Side-chain swaps in an antibody Fv against a SnoaL-like protein

The target was a bacterial SnoaL-like domain-containing protein: MGSNTGLSAWHAVVKNKNLEQLNALIADEAVFHSPLVHTPQAGKALTLAYLTAAMHVLANDSFHYVREVSEGNHSVLEFALELDDIAVNGVDMITWNDDGKIIDFKVMIRPYQAIEAVRTRMAAMLEKLK

The starting Fv, numbered sequentially along each chain, was: VH: QVQLVQSGAEVKKPGASVKVSCKASGYVFAIIINNWVRQAPGQGLEWMGDILWMLNFIQYDKKFQGRVTMTRDTSISTAYMELSRLRSDDTAVYYCARLFLSIFTEDSMNVWGQGTTVTVSS VL: DIQMTQSPSFLSASVGDRVTITCRASQGINKFLAWYQQKPEKAPKRLIYAASNLQSGVPSRFSGSGSGTEFTLTISSLQPEDFATYYCQQQLKAPLTFGQGTKLEIK

Co-folded model of the target and the binder:
């Protein structure tokens, strides 16, 4: 129930970039783990901020999931995309609660050049959202 | 280098409303959350709610739900807290506290305004 | 709601002493806890975030530790300017509740 329902909702959110649906999918106690900074970010507000920005930066026309694995309340989603001819490959590691909401979200990205491209565009997106 | 300057002290009668402002000086490229915290005389700190600046996402302590409205005006870097239907036990110092989080470094700043005294008396 | 309980509520100590203040959460909050110092008639000042990260500009005699439900603020050698009230705050989920405070006074 939890991971299956949550995962389906996540794919819908990514496809539609719907902020209201994203907000509804995040638990109050959610924790976000950035590929750029070691310290995790606690709470629904920070998780929403990071996921909103990441979704707008990463979910372009080339974005797609390569493979997905789910076991229990955990999902690992490998993604790929291009940012101006730079290949970006990474994983979304998601933990769900019993209500199918995100309680932990970790992003890892490779290679180094992709991290730099993402960082630059994350900065620009956060400036726009101000 | 960022400072938060709050509006001045207010004296109100029960049943009235108060609106406190909190303006930031300087610019910081960061994820910003503006918190409101109050402190009754001789008492501890009480979290009232916050705004995630970039998305205008607002959370209230349920104790204040229905009486508090938190807003922000990004053009002047100012947050507002309005508390309605005031009671004598709303007498307190009201603080804004703004969290600035870097997305690139471990650095964070937690900056507090000077506080706004609100006195509610007959 | 997550309740935060500080111990002790009052602490009397001398300059040079090592002091310890404890904060207990009613449920697990991982490391998402901050410590604040407040002097009379002043706004609070954050000393520590994420349980153990010292805020820039805070003297190294302050340290924090703990995770889960039990947390500790330690001042290794008390200075005259450290006499204040100290608060913990959980930062995992709203409402972001504070402890009731620990007043540290000179003996």
């Amino acid at each position: 129930m939890g991971s299956n329902t949550g995962l389906s909702a996540w794919h819908a959110v990514v496809k539609n970039k719907n902020l209201e649906q994203l907000n509804a999918l995040i638990a109050d106690e959610a924790v976000f783990h950035s590929p750029l900074v070691h310290t995790p970010q606690a709470g629904k507000a920070l998780t929403l901020a990071y996921l909103t920005a990441a979704m707008h930066v990463l979910a372009n026309d080339s974005f797609h999931y390569v493979r997905e694995v789910s076991e229990g309340n955990h999902s690992v989603l490998e993604f790929a995309l291009e940012l101006d001819d730079i290949a970006v490959n990474g994983v979304d590691m998601i933990t769900w609660n019993d209500d199918g909401k995100i309680i932990d979200f970790k992003v890892m990205i490779r290679p180094y050049q992709a991290i730099e491209a993402v960082r630059t565009r994350m900065a620009a997106m956060l400036e726009k959202l101000k | 280098q960022v400072q938060l300057v709050q509006s001045g002290a207010e004296v109100k009668k029960p049943g009235a409303s108060v609106k406190v402002s909190c303006k930031a000086s300087g610019y910081v490229f960061a994820i910003i959350i503006n918190n409101w915290v109050r402190q009754a005389p001789g008492q501890g700190l009480e979290w009232m709610g916050d705004i995630l600046w970039m998305l205008n996402f607002i959370q209230y302590d349920k104790k204040f739900q229905g009486r508090v409205t938190m807003t922000r005006d990004t053009s002047i870097s100012t947050a507002y807290m309005e508390l309605s239907r005031l009671r004598s036990d709303d007498t307190a110092v009201y603080y804004c506290a703004r969290l600035f989080l870097s997305i690139f470094t471990e650095d964070s700043m937690n900056v507090w305004g000077q506080g706004t005294t609100v006195t509610v008396s007959s | 709601d997550i309740q935060m309980t500080q111990s002790p509520s009052f602490l009397s100590a001398s300059v040079g002493d090592r002091v310890t203040i404890t904060c207990r959460a009613s449920q697990g909050i991982n490391k998402f806890l901050a410590w604040y110092q407040q002097k009379p008639e002043k706004a609070p000042k954050r000393l520590i975030y994420a349980a153990s990260n010292l805020q820039s500009g805070v003297p190294s005699r302050f340290s924090g530790s703990g995770s889960g439900t039990e947390f500790t603020l330690t001042i290794s050698s008390l200075q005259p300017e450290d006499f204040a009230t100290y608060y913990c705050q959980q930062q995992l989920k709203a409402p972001l509740t504070f402890g009731q405070g620990t007043k540290l006074e000179i003996k």

All the structures and outcomes I describe were predicted rather than measured, and real binding may differ.

The first mutant paired heavy-chain I33->V and S102->M. I33 rested against target L46, while S102 grazed target V37 and Y50. When evaluated, this binder was predicted to bind far more weakly than the starting design. It could not be placed reliably on the target, so no contacts explained the loss, and neither swap could be singled out.

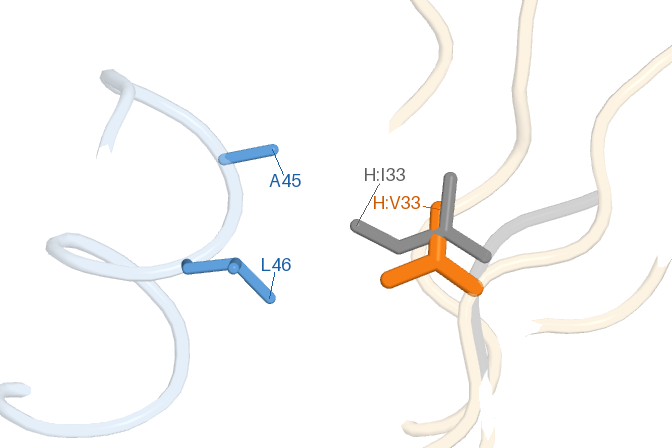
Heavy-chain I33->V beside target A45 and L46, with the old side chain gray, the new one orange and target residues blue. Here and below, any dashes link polar atoms that lie close in one sampled model; some don't hold up in repeat predictions, and the text doesn't count them.

Next came heavy-chain L52->F and I103->N. L52 lay against target A49, and I103 sat among target Y50, M122 and L126. By the model's reckoning, this was a much weaker binder than the start. Its position was uncertain. Polar asparagine may have suited that greasy patch poorly, or phenylalanine may have been too bulky.

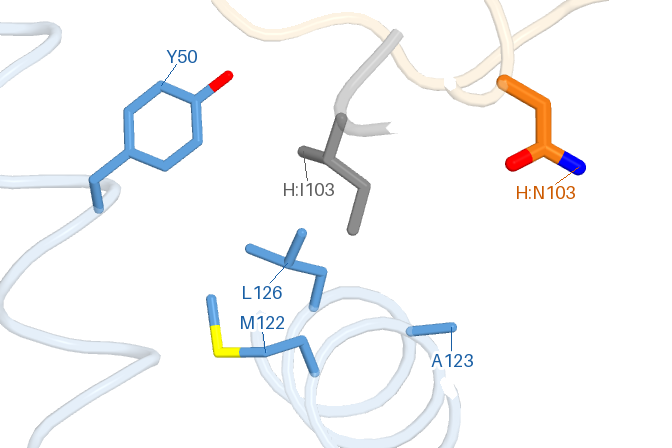
Heavy-chain I103->N, laid onto the earlier design's pose, with target Y50, M122, A123 and L126.

Heavy-chain E106->A changed a CDR-H3 glutamate that touched target V37 and H38 and hydrogen-bonded to T39 and the backbone of H38 and T39. In this mutant, the predicted bond with the target was far weaker than at the start. No dependable pose emerged, plausibly because alanine's side chain could make none of those hydrogen bonds.

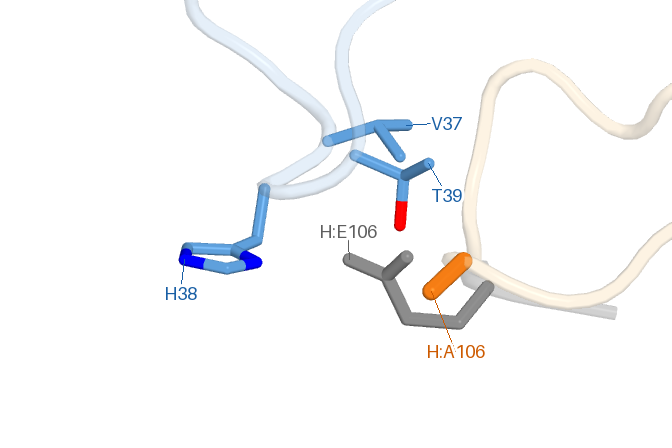
Heavy-chain E106->A beside target V37, H38 and T39.

Heavy-chain F57->S replaced a CDR-H2 ring lying against target N23 and L48. When it was introduced, predicted binding weakened. Serine only brushed those residues, and although heavy-chain F29 gained contact with target L126, that apparently did not make up for the ring's broad surface.

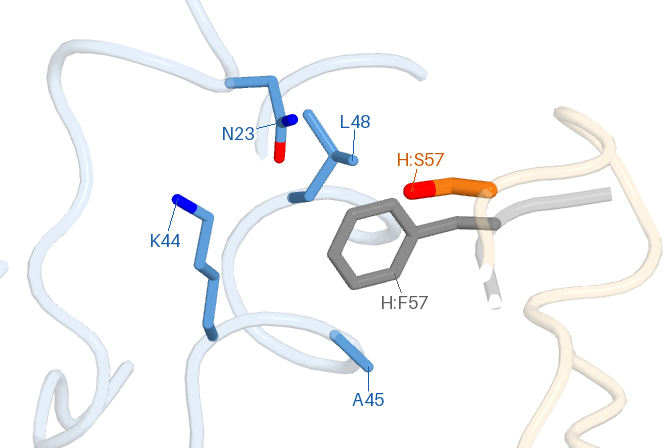
Heavy-chain F57->S with target N23, K44, A45 and L48.

Light-chain F32->V altered a CDR-L1 residue that met target V31, P40 and A42. On the prediction, I'd call it a loser for binding by a wide margin, so the start remained the best design so far. Valine kept only A42, and was probably too short to span that nonpolar patch.

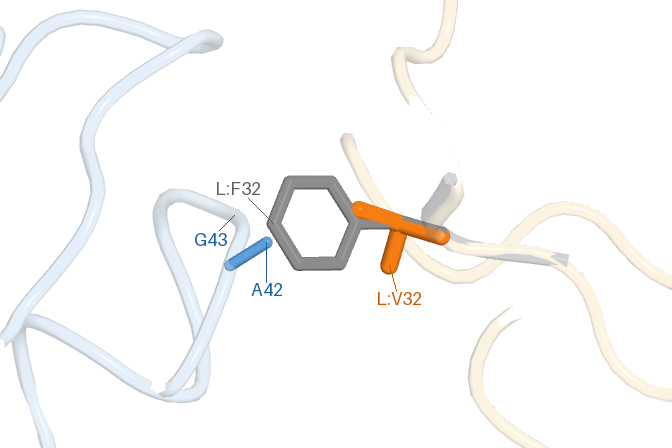
Light-chain F32->V near target A42 and G43, with the old binder laid onto the new pose.

Another mutant combined heavy-chain Y27->W and F104->L. Y27 leaned on target K130 and hydrogen-bonded to it and E127, while F104 lay against target R119 and A123. On evaluation, this binder was expected to bind more strongly than the start, and both swaps were carried forward. Tryptophan stayed against K130 without the hydrogen bonds, and leucine kept both partners. Those contacts did not explain the gain, or say which swap produced it.

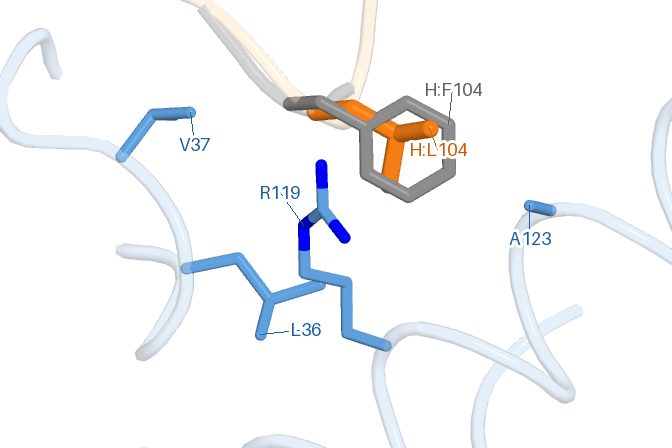
Heavy-chain F104->L with target L36, V37, R119 and A123.

Heavy-chain L101->V shortened a CDR-H3 residue that now pressed against target Q41, L46 and Y50. The model reckoned this mutant a stronger binder than the best design so far, and the swap was kept. Valine only skimmed those residues, while heavy-chain L55 gained contact with target L19. Perhaps the smaller side chain let neighbouring loops settle more comfortably.

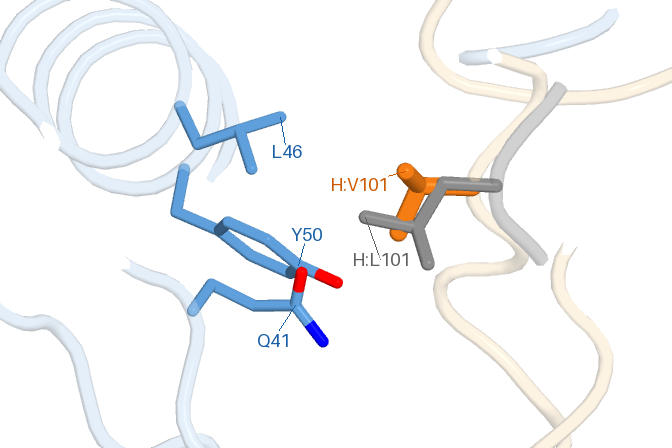
Heavy-chain L101->V beside target Q41, L46 and Y50.

Then came heavy-chain I33->T with T105->N. I33 rested on target L46, and T105 lightly touched target V37. The computed bond was about as strong as in the best design so far, and neither swap was kept. Threonine grazed target A45 and L46, asparagine still brushed V37, and heavy-chain V101 gained contact with target Q41. Both positions seemed to tolerate a small polar residue.

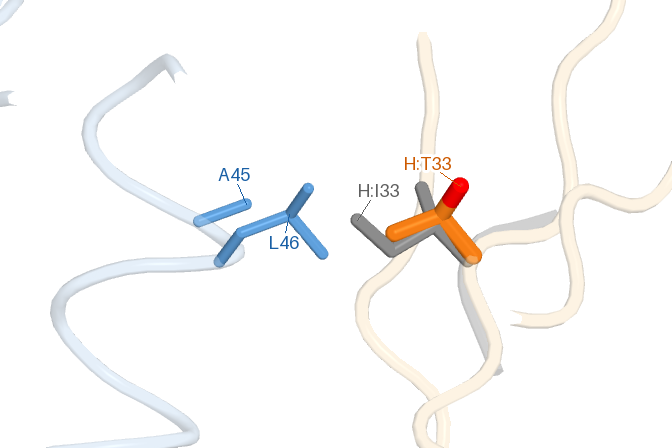
Heavy-chain I33->T beside target A45 and L46.

Heavy-chain I33->V was then paired with L52->I. The old residues met one helical stretch of the target, I33 at L46 and L52 at A45 and A49. When these swaps entered the best design so far, modelled binding weakened. Valine scarcely reached L46, and isoleucine kept only A45. Heavy-chain V101 gained target L46, but heavy-chain L55 lost target L19, and heavy-chain F57 lost target K44 and A45. Together, the swaps may have unsettled CDR-H2.

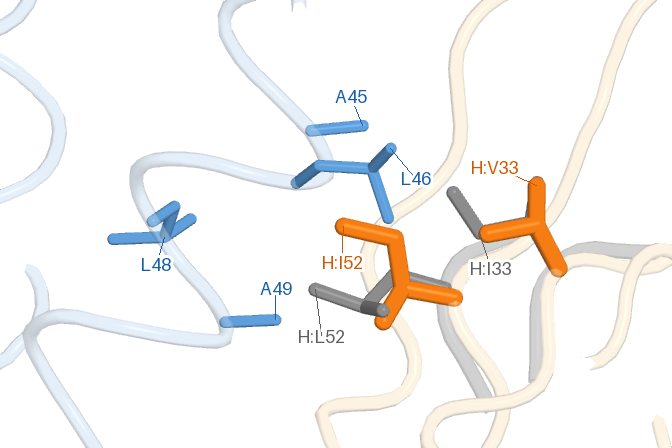
Heavy-chain L52->I and I33->V with target A45, L46, L48 and A49.

The next mutant carried heavy-chain Q59->H and I103->F. Q59 skimmed target K44 and A45, and I103 nestled among target Y50, M122 and L126. I'd call this pair a predicted loser against the best design so far. Histidine found no lasting contact, while phenylalanine kept isoleucine's partners and added target A53. Heavy-chain V101 gained target L46, but heavy-chain F57 lost target A45, and light-chain L92 lost its backbone hydrogen bond to target G43. The ring may have nudged the binder aside, though it was not tested alone.

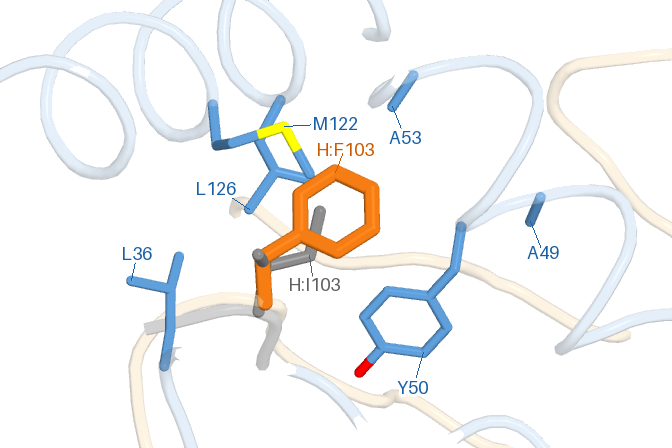
Heavy-chain I103->F among target Y50, A53, M122 and L126.

Heavy-chain A30->F came with light-chain N53->L. A30 had only glancing contact with target L126, as did N53 with target T39. Once evaluated, this binder was predicted to bind about as strongly as the best design so far, which stayed unchanged. Phenylalanine found no consistent partner, leucine merely brushed T39, and heavy-chain V101 gained target L46. Both swapped positions were probably peripheral.

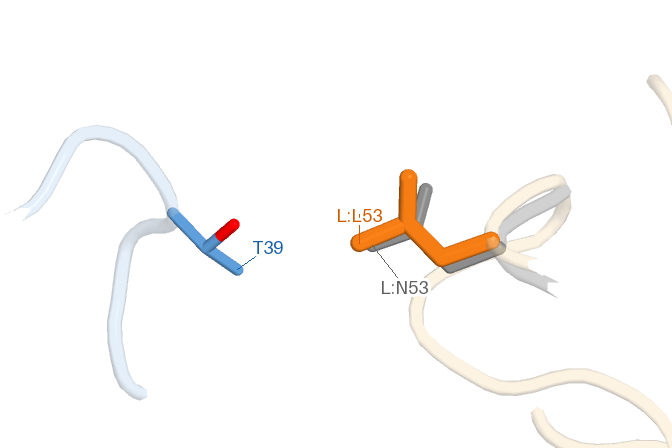
Light-chain N53->L beside target T39.

Heavy-chain L52->Y and T105->Y followed. L52 sat against target A45 and A49, and T105 grazed target V37. By the model's reckoning, this was a far weaker binder than the best design so far. Y52 only brushed A45, and Y105 skimmed target V37 and R119. Heavy-chain V101 gained target L46 and Y50, but heavy-chain M54 lost target A49. I suspect a ring fitted poorly at position 52, although the pairing left that unproven.

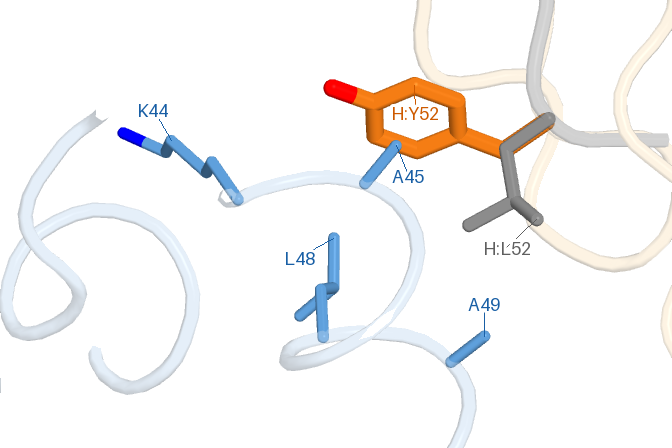
Heavy-chain L52->Y with target K44, A45, L48 and A49.

Heavy-chain E106->Y replaced the glutamate that touched target V37 and hydrogen-bonded to H38 and T39. In this mutant, the predicted bond was much weaker than in the best design so far. Tyrosine hydrogen-bonded to target S34 instead, and lay against S34, V37, T39, Q41 and Y50. Contacts shifted elsewhere too: light-chain F32 gained target E29, for example, while heavy-chain I33 and L52 lost target L46 and A49, respectively. The new contacts apparently could not replace the carboxylate's hold on the loop.

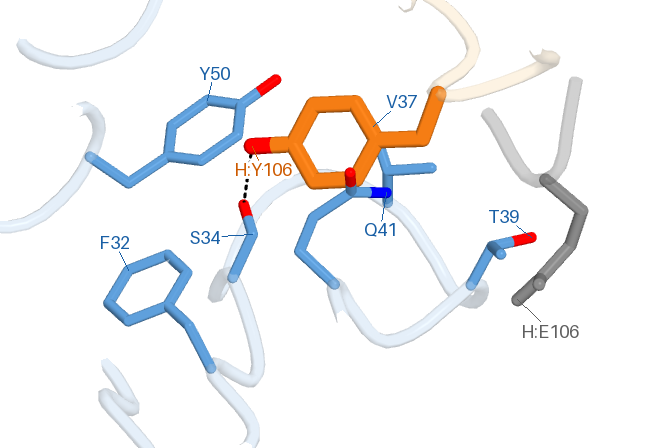
Heavy-chain E106->Y near target S34, V37, T39, Q41 and Y50, with the old binder laid onto the new pose.

Next were heavy-chain F29->S and E106->D. F29 now lay against target E127 and K130, and E106 held the target loop from V37 to T39. When both were introduced into the best design so far, predicted binding improved, and both were carried forward. Serine hydrogen-bonded to E127, aspartate gave up V37 but kept the hydrogen bonds to H38 and T39, and heavy-chain V101 gained target L46. Either the new polar contact or the shorter, less flexible acid could have helped.

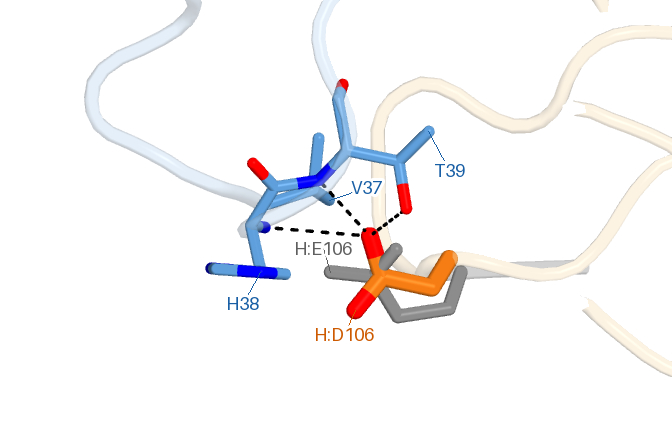
Heavy-chain E106->D beside target V37, H38 and T39.

Heavy-chain I33->V was then tried alone, where isoleucine still rested on target L46. I'd call it neutral for predicted binding against the best design so far, and it was not kept. Valine hardly reached L46, so close contact there seemed dispensable. That cast suspicion on its earlier heavy-chain partners, S102->M and L52->I, though the surrounding design had since changed.

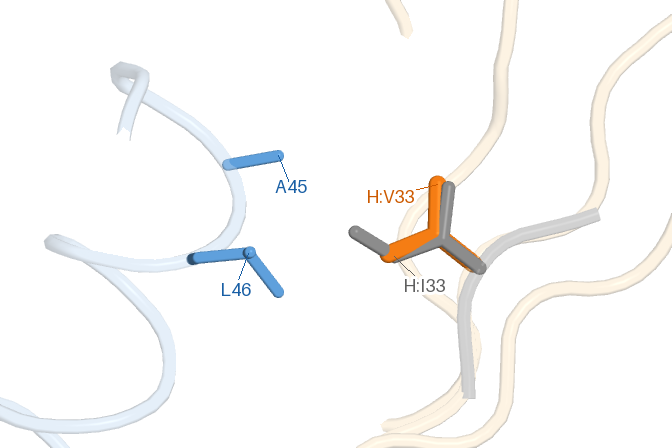
Heavy-chain I33->V beside target A45 and L46.

Another mutant joined heavy-chain S29->T and I33->L. S29 hydrogen-bonded to target E127, and I33 met target L46. The model judged it about as good a binder as the best design so far, which stayed in place. Threonine kept the hydrogen bond and leaned on target L126 and E127, while leucine shifted to target A45. Both sites appeared to accept modest changes of shape.

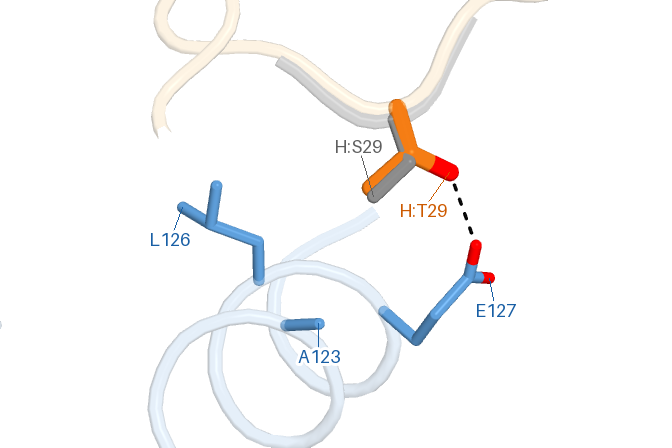
Heavy-chain S29->T with target A123, L126 and E127.

Heavy-chain S29->I put a nonpolar side chain where serine hydrogen-bonded to target E127. In this mutant, modelled binding was about as strong as in the best design so far, and serine stayed. Isoleucine rested against target L126 and E127, perhaps trading the hydrogen bond for packing of similar worth.

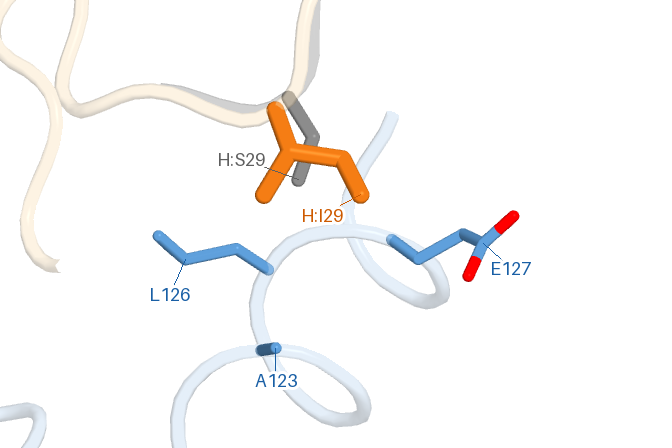
Heavy-chain S29->I with target A123, L126 and E127.

The best design overall carried heavy-chain Y27->W, F29->S, L101->V, F104->L and E106->D. It was predicted to bind far better than the start, with a confidently modelled interface. Its sequence was: VH: QVQLVQSGAEVKKPGASVKVSCKASGWVSAIIINNWVRQAPGQGLEWMGDILWMLNFIQYDKKFQGRVTMTRDTSISTAYMELSRLRSDDTAVYYCARLFVSILTDDSMNVWGQGTTVTVSS VL: DIQMTQSPSFLSASVGDRVTITCRASQGINKFLAWYQQKPEKAPKRLIYAASNLQSGVPSRFSGSGSGTEFTLTISSLQPEDFATYYCQQQLKAPLTFGQGTKLEIK

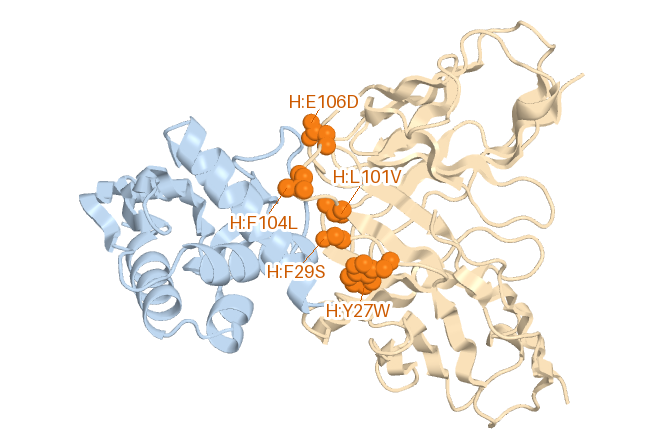
The whole final complex, with the target pale blue, the binder pale orange and side chains that differ from the start as orange spheres.

So what did this target want? The predictions favored an acid at heavy-chain 106, hydrogen-bonded to target H38 and T39. They favored phenylalanine at light-chain 32, across target V31, P40 and A42, and at heavy-chain 57, against target N23 and L48. Valine was preferred to leucine at heavy-chain 101. Less certainly, since the evidence came from paired swaps, they favored heavy-chain L52 against target A45 and A49, and heavy-chain I103 among target Y50, M122 and L126. Heavy-chain W27 and L104 were supported only as a pair, as were S29 and D106, while heavy-chain 29 and 33 accepted several small or aliphatic residues.

The predictions argued against removing the acid at heavy-chain 106, shrinking either of those phenylalanines and, more tentatively, putting rings at heavy-chain 52 or 103 or a polar residue at 103.